User: The target is a GIY-YIG nuclease family protein from Gammaproteobacteria: MTAAEKGTPCWSLYLLRREDGGLYTGISTDVARRFQEHRSGRGSRSLRGKGLREIEYECALGSRSLASRAEYRVKKLAKAMKESLIESDFSRTELLAFLEMGLD

The starting nanobody, numbered sequentially along its chain: QVQLVESGGGLVQPGGSLRLSCAASGFRFNNRAMNWVRQPPGKGLEWVSGISRGGDTTTYADSVEGRFTIIRDNDKKMVYLQMTSLKTEDTAVYYCAKDLLNRDTPSTDLDYLDSEGQGTQVTVSS

Computed backbone of the complex, before any changes:
């Protein structure tokens, strides 16, 4: 990220591990702050009242449009595939290839 | 079932040395940055030191840099804090803490650290 991009938000995709072993997929321009919001109950309604454990994966993607499309595809993955994504710790390029999203 | 078991604390004189140990279980230790935090008598927690997943990056609070060394052994699932040149200000209960953000660079903000052990008491007194 260059100095010229400080005024332009960079969206990251993340996977949040719940205490029950489930995974939550989200995007944010500040994953650390978003995690804190989830833990304080000000985040997603689907996480409210649930035990939260940790962030398992985070990947900077860039535009909101790209991140939203990646989020949609990751949410549709079977849990086993999300676990594989976490284990492989994909870079941006590897993640986009895995999701069949063009670097075109 | 995350467990962090701290040991190695004790009573030492100023200028002395101690090595703290933390045995970890119940999570993917090798994929998680780890930290030490401490709680001085009558005060809140403060961050002391952090170490990346592979051990390549270490960080220290200004007050301990040059005196403390954090080490990890991923095969044994252990974290250590080698403390030297101890001062009375180092008196505290020391806790091992798991990083909740899973970044290679360990977090320094307590909001992103999870300390669940009983801690180990370090007392530095003349």
């Amino acid at each position: 990220m260059t100095a010229a991009e400080k005024g332009t938000p960079c969206w990251s995709l993340y996977l949040l591990r719940r205490e029950d072993g489930g995974l939550y997929t989200g995007i944010s321009t500040d994953v650390a702050r978003r995690f804190q919001e989830h833990r304080s109950g000000r985040g997603s309604r689907s996480l409210r009242g649930k035990g939260l454990r940790e962030i398992e994966y985070e990947c900077a993607l860039g535009s909101r449009s790209l991140a939203s499309r990646a989020e949609y595809r990751v949410k549709k993955l079977a849990k086993a595939m999300k676990e594989s994504l976490i284990e492989s710790d994909f870079s941006r390029t590897e993640l986009l290839a895995f999701l069949e999203m063009g670097l075109d | 079932q995350v467990q962090l078991v701290e040991s190695g604390g004790g009573l030492v004189q100023p200028g002395g040395s101690l090595r703290l140990s933390c045995a970890a279980s119940g999570f993917r230790f090798n994929n998680r940055a780890m930290n030490w935090v401490r709680q001085p008598p009558g005060k809140g927690l403060e961050w002391v030191s952090g170490i990346s997943r592979g051990g390549d990056t270490t960080t220290y609070a200004d007050s301990v840099e040059g005196r403390f060394t954090i080490i990890r052994d991923n095969d044994k699932k252990m974290v250590y804090l080698q403390m030297t040149s101890l001062k009375t200000e180092d008196t505290a209960v020391y806790y091992c803490a798991k990083d909740l953000l899973n970044r290679d660079t360990p977090s320094t903000d307590l909001d992103y650290l999870d300390s669940e052990g009983q801690g180990t008491q370090v007392t530095v007194s003349s």

Expert: All structures and binding effects here are computed rather than measured, so they may be mistaken.

User: What does Leu101→Tyr/Tyr112→Leu do in the binder?

Expert: Predicted affinity is about unchanged, so the starting design remains the template. Tyr101 keeps target Ala32 but trades Phe35 for Val31, Ile55 and Glu58. Leu112 still touches target Ala32 and Phe35, losing tyrosine's hydrogen bond and its contact with Gln36.

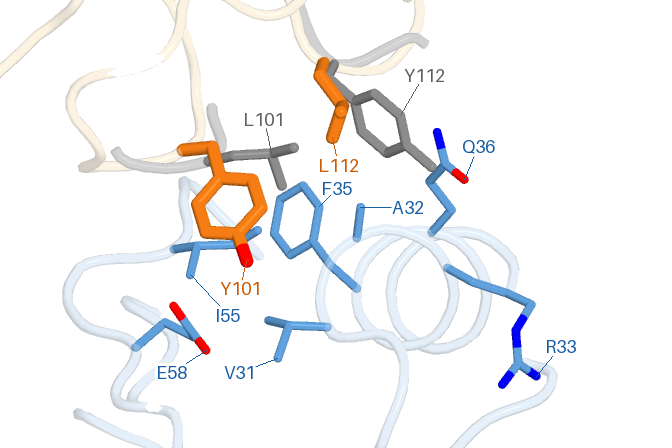
Leu101→Tyr/Tyr112→Leu, with old side chains gray, new ones orange, and target residues, including Ala32 and Phe35, blue. Each close-up shows one of several predicted models, with close polar atoms joined by dashes; some don't hold up in repeat predictions, and the text doesn't count them.

User: And Asp111→Gly?

Expert: Computed binding goes down. The aspartate rests against target Gln36 and hydrogen-bonds to it. Glycine has no side chain to do this, and the variant cannot be placed reliably.

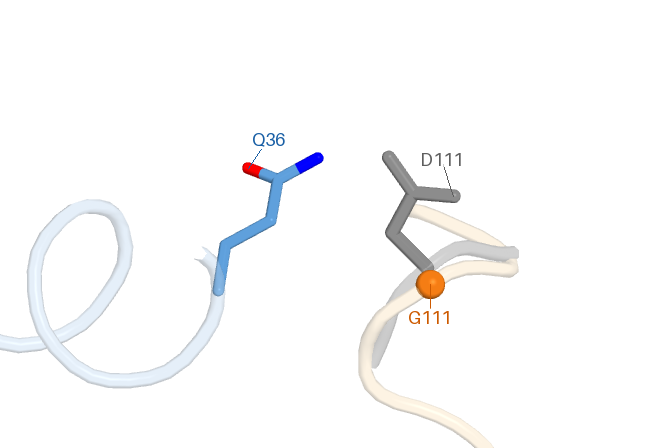
Asp111→Gly laid onto the earlier design's pose, beside target Gln36.

User: How about Leu100→Ile?

Expert: Predicted affinity decreases sharply. Leu100 lies against target Phe35 and Glu54 and forms a backbone hydrogen bond with Ile55. Isoleucine branches nearer the backbone and may fit poorly, though its pose is too uncertain to tell.

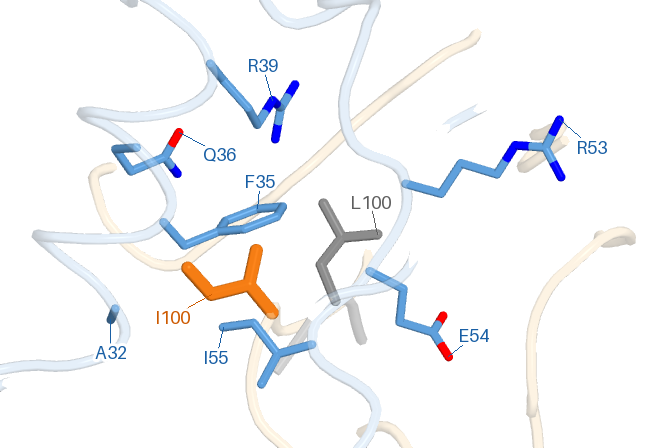
Leu100→Ile near target Phe35, Glu54 and Ile55.

User: What happens with Tyr112→Phe?

Expert: It comes out ahead in the prediction and becomes the template. The ring keeps its contacts with target Ala32, Phe35 and Gln36, giving up the hydrogen bond to Ala32's backbone. Perhaps that bond does not repay the cost of taking the hydroxyl out of water.

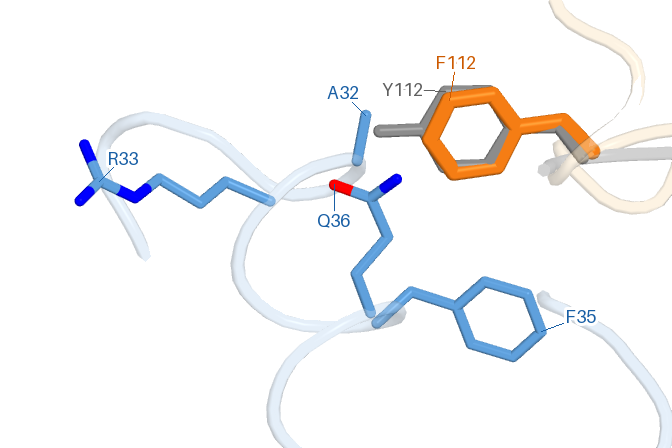
Tyr112→Phe beside target Ala32, Phe35 and Gln36.

User: And Asp114→Tyr?

Expert: This replacement is predicted to boost binding and is kept. Aspartate has no consistent partner, whereas tyrosine settles against target Ser46 and Leu52 as the binder shifts. Either the added packing or the removal of a negative charge could explain the gain.

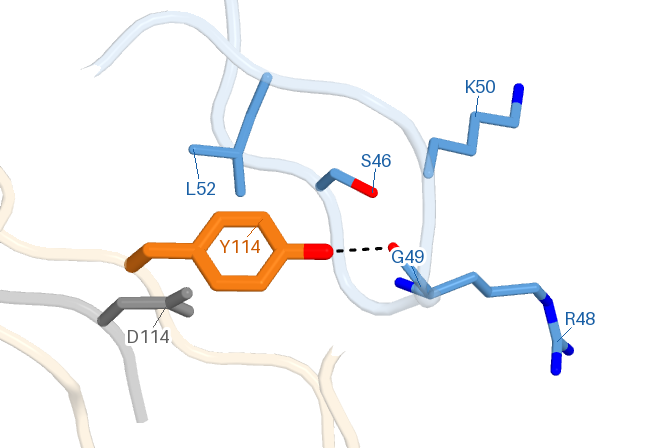
Asp114→Tyr near target Ser46 and Leu52.

User: What does Asn102→His do?

Expert: Computed binding holds about level, and the template keeps asparagine. Histidine preserves the contacts with target Glu56, adds packing against Ile55 and Tyr57, and hydrogen-bonds to Asp89. Binder Leu101 loses target Ile55, possibly offsetting these additions.

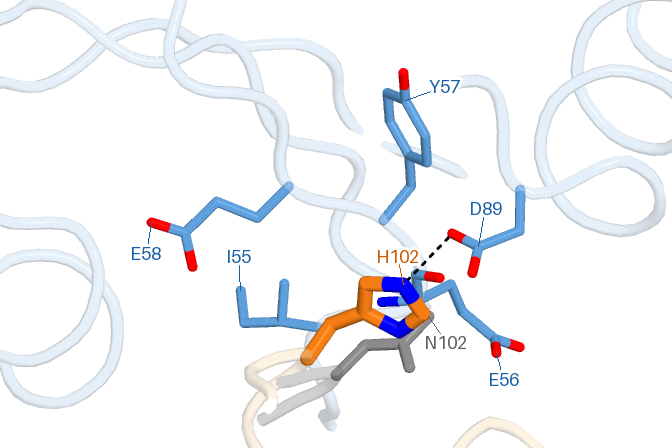
Asn102→His with target Ile55, Glu56, Tyr57 and Asp89.

User: And Leu100→Tyr?

Expert: It falls far behind in the prediction. Tyrosine retains target Phe35, Glu54 and the backbone bond to Ile55, but exchanges Leu52 for Arg39. Binder Asp111 also loses its hydrogen bond to target Gln36, suggesting that the larger ring disturbs its surroundings.

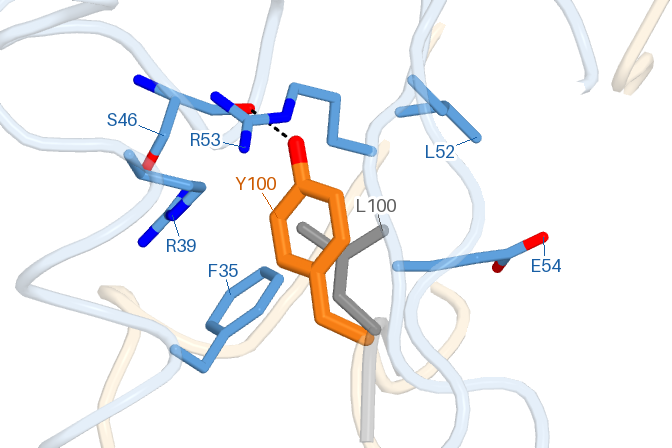
Leu100→Tyr among target Phe35, Arg39, Leu52 and Glu54.

User: What about Leu100→Glu/Asp111→Gly?

Expert: The variant is far less likely to bind, by the model, and has no dependable pose. Glutamate would bring negative charge beside target Phe35 and Glu54, while glycine removes the side chain that bonds to Gln36. Both may contribute.

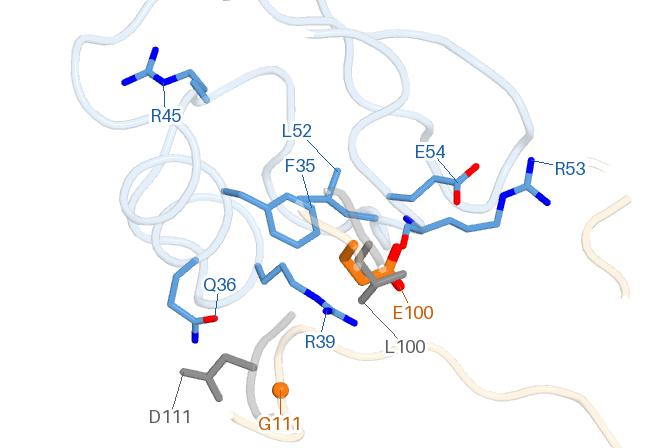
Leu100→Glu/Asp111→Gly near target Phe35, Gln36 and Glu54.

User: How does Arg28→Tyr/Leu101→Phe fare?

Expert: Predicted affinity decreases. Tyr28 avoids the like-charge pairing with target Arg17, but trades salt bridges to Glu83 and Glu87 for a hydrogen bond and packing. Phe101 adds target Val31, while binder Asp111 loses its bond to target Gln36. The lost polar contacts may outweigh the gains, though this step cannot separate the replacements.

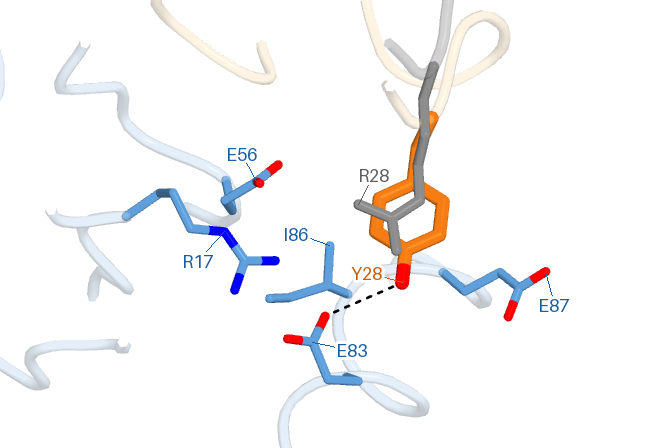
Arg28→Tyr beside target Arg17, Glu83 and Glu87.

User: And Arg28→Asn/Phe112→His?

Expert: Computed binding goes down steeply, with no trustworthy placement. Asparagine cannot form arginine's salt bridges to target Glu83 and Glu87, and the more polar histidine may suit Ala32 and Phe35 less well than phenylalanine does.

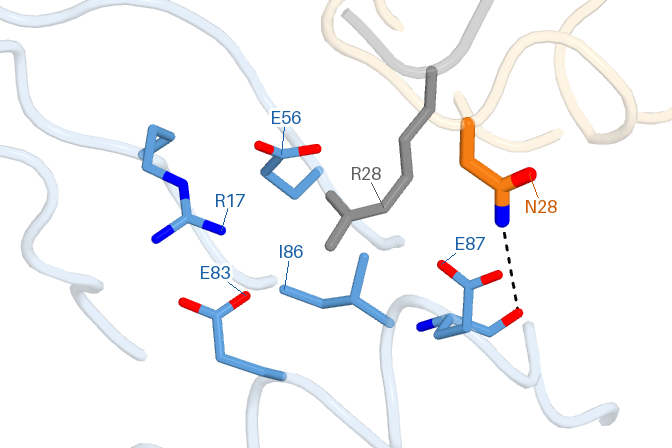
Arg28→Asn near target Glu83 and Glu87.

User: What does Leu100→Ile do on the current template?

Expert: It is again predicted to diminish binding, though less severely. Isoleucine keeps target Phe35, Glu54 and the backbone bond to Ile55 but misses Leu52. Binder Leu101 also loses target Ala32 and Phe35, so the altered branching may unsettle the loop.

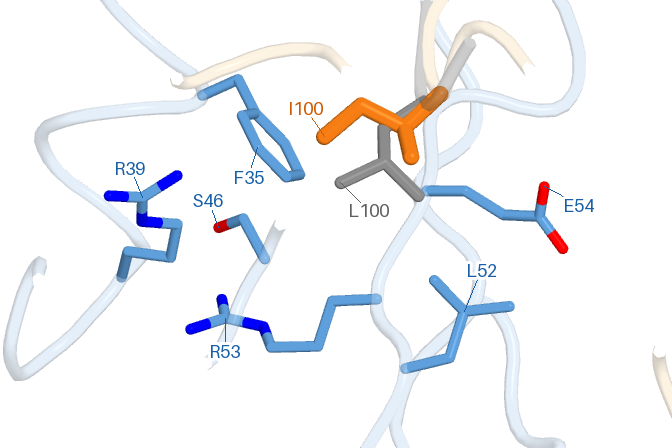
Leu100→Ile with target Phe35, Leu52 and Glu54.

User: And Tyr114→Arg?

Expert: The prediction is roughly a tie, so tyrosine stays. The binder shifts, and packing against target Ser46 and Leu52 gives way to a salt bridge with Glu19, which may compensate.

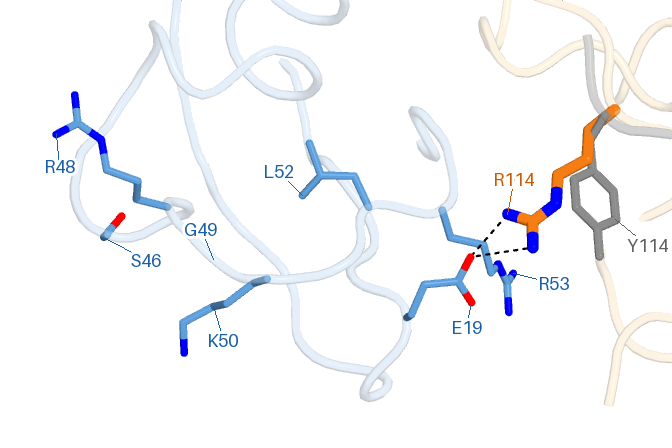
Tyr114→Arg near target Glu19, Ser46 and Leu52.

User: What about Leu101→Ile/Tyr114→Asn?

Expert: This pair comes out behind in the prediction. Ile101 touches the same target residues as leucine, Ala32, Phe35 and Ile55, but Asn114 finds no lasting partner. That casts suspicion on position 114 without isolating it, and binder Arg103 also loses its salt bridge to target Glu58.

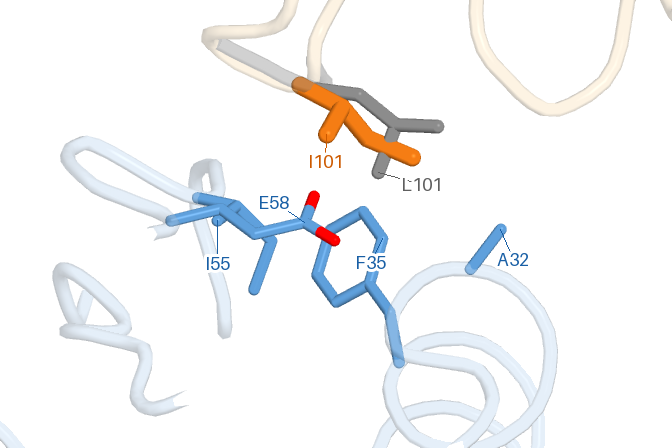
Leu101→Ile beside target Ala32, Phe35 and Ile55.

User: And Asn31→Arg/Asn102→Leu?

Expert: Predicted affinity increases, and both enter the template. Where Asn31 has no stable contact, arginine hydrogen-bonds to the backbone of target Ile86 and Glu87 and leans against Asp89. Leu102 gives up a hydrogen bond to target Glu56 but lies along the strand from Ile55 to Tyr57. Either replacement could drive the gain, which comes despite lost salt bridges from binder Arg32 to target Glu56 and binder Arg53 to target Asp89.

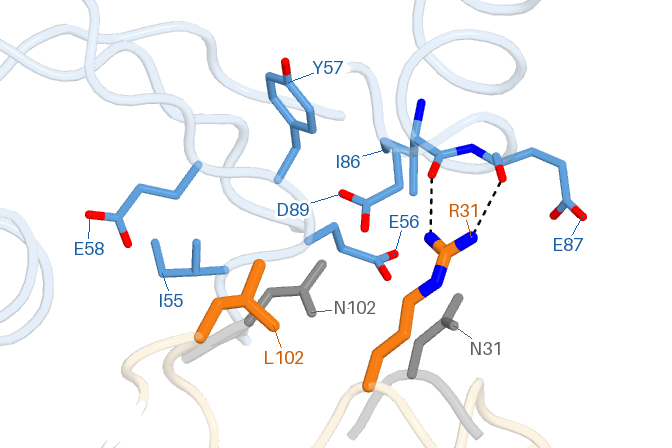
Asn31→Arg/Asn102→Leu with target Ile55, Tyr57, Ile86, Glu87 and Asp89.

User: How does Arg103→Glu fare?

Expert: The design is less likely to bind, by the model. Both side chains only graze target Ala32, so their contacts do not explain it. Elsewhere, the backbone of binder Asp111 loses its hydrogen bond to target Arg39.

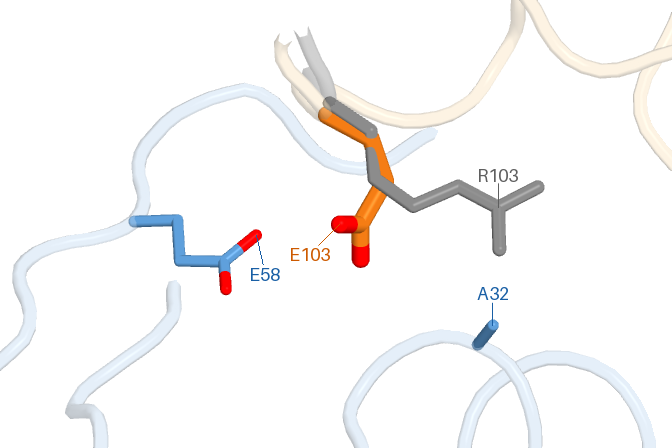
Arg103→Glu near target Ala32 and Glu58.

User: And Phe112→Tyr/Tyr114→Gln?

Expert: Computed binding goes down. Tyr112 keeps the same packing partners, but Gln114 loses target Leu52 and a hydrogen bond to Gly49's backbone. Binder Ser115 and Gly117 also lose contacts with target Leu47 and Arg48. A looser hold on that loop may add to the cost of restoring the hydroxyl at 112.

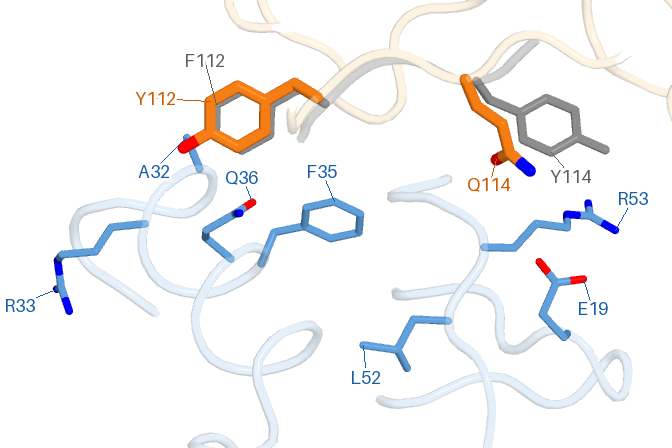
Phe112→Tyr/Tyr114→Gln with target Ala32, Phe35 and Leu52.

User: What does Tyr114→Arg do on this template?

Expert: Predicted affinity again scarcely moves, and the template stands. Arginine pairs with target Glu19, apparently balancing the loss of tyrosine's contacts with Gly49 and Leu52 and of the binder's hold on target Leu47.

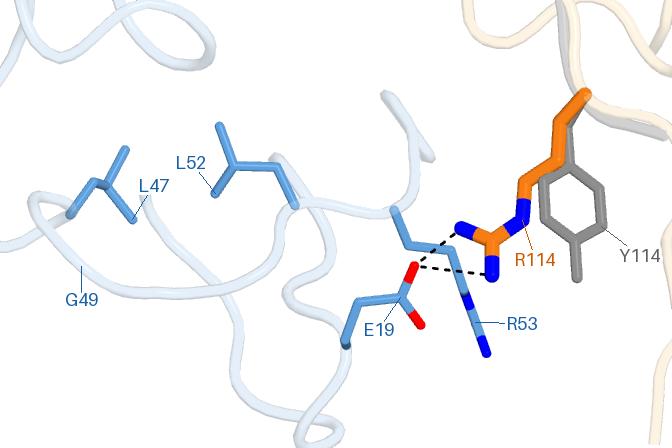
Tyr114→Arg near target Glu19, Leu47, Gly49 and Leu52.

User: And Leu100→Trp?

Expert: It is predicted to diminish binding greatly, and no reliable pose emerges. Tryptophan is probably too bulky for leucine's place among target Phe35, Leu52 and Glu54.

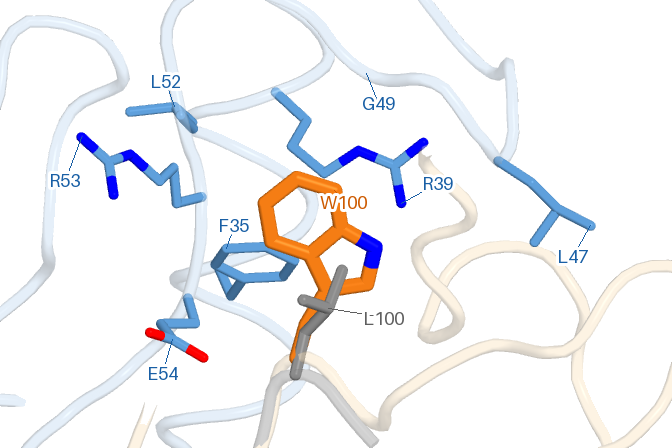
Leu100→Trp among target Phe35, Leu52 and Glu54.

User: Which design leads overall?

Expert: The one carrying Asn31→Arg/Asn102→Leu/Tyr112→Phe/Asp114→Tyr, which comes out far ahead of the start in the prediction: QVQLVESGGGLVQPGGSLRLSCAASGFRFNRRAMNWVRQPPGKGLEWVSGISRGGDTTTYADSVEGRFTIIRDNDKKMVYLQMTSLKTEDTAVYYCAKDLLLRDTPSTDLDFLYSEGQGTQVTVSS

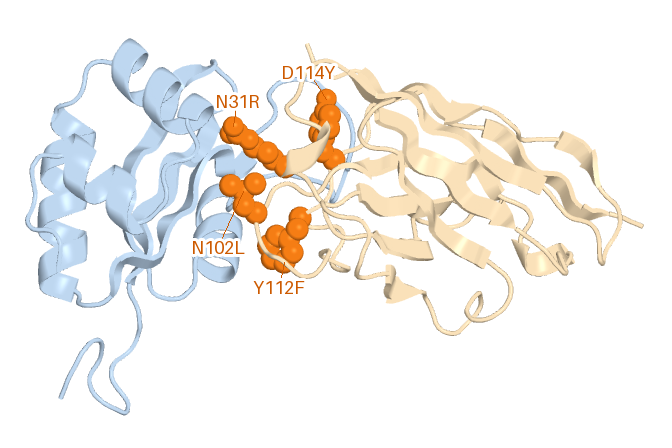
The final complex, with the target pale blue, the binder pale orange and the changed side chains as orange spheres.

User: What does this target want from a binder?

Expert: The predictions favor a well-fitted nonpolar center. Binder Leu100 sits among target Phe35, Leu52 and Glu54 and bonds to Ile55's backbone, while binder Leu101 and Phe112 cover the target helix at Ala32 and Phe35. Phenylalanine is preferred to tyrosine at 112.

Around that center, they favor binder Asp111 for target Gln36 and positive side chains facing acidic ones: binder Arg28 at target Glu87, and binder Arg32 and Lys98 at target Glu54. Binder Arg31 and Leu102 help as a pair, reaching the target backbone at Ile86 and Glu87 and the strand around Glu56. At binder position 114, tyrosine and arginine serve about equally, through packing and a salt bridge respectively.

In the binder, the predictions argue against isoleucine or large aromatics at 100, glycine at 111 and glutamate at 103. Replacing Arg28, or introducing Glu100, His112, Asn114 or Gln114, also looks unfavorable, though that evidence comes only from paired replacements.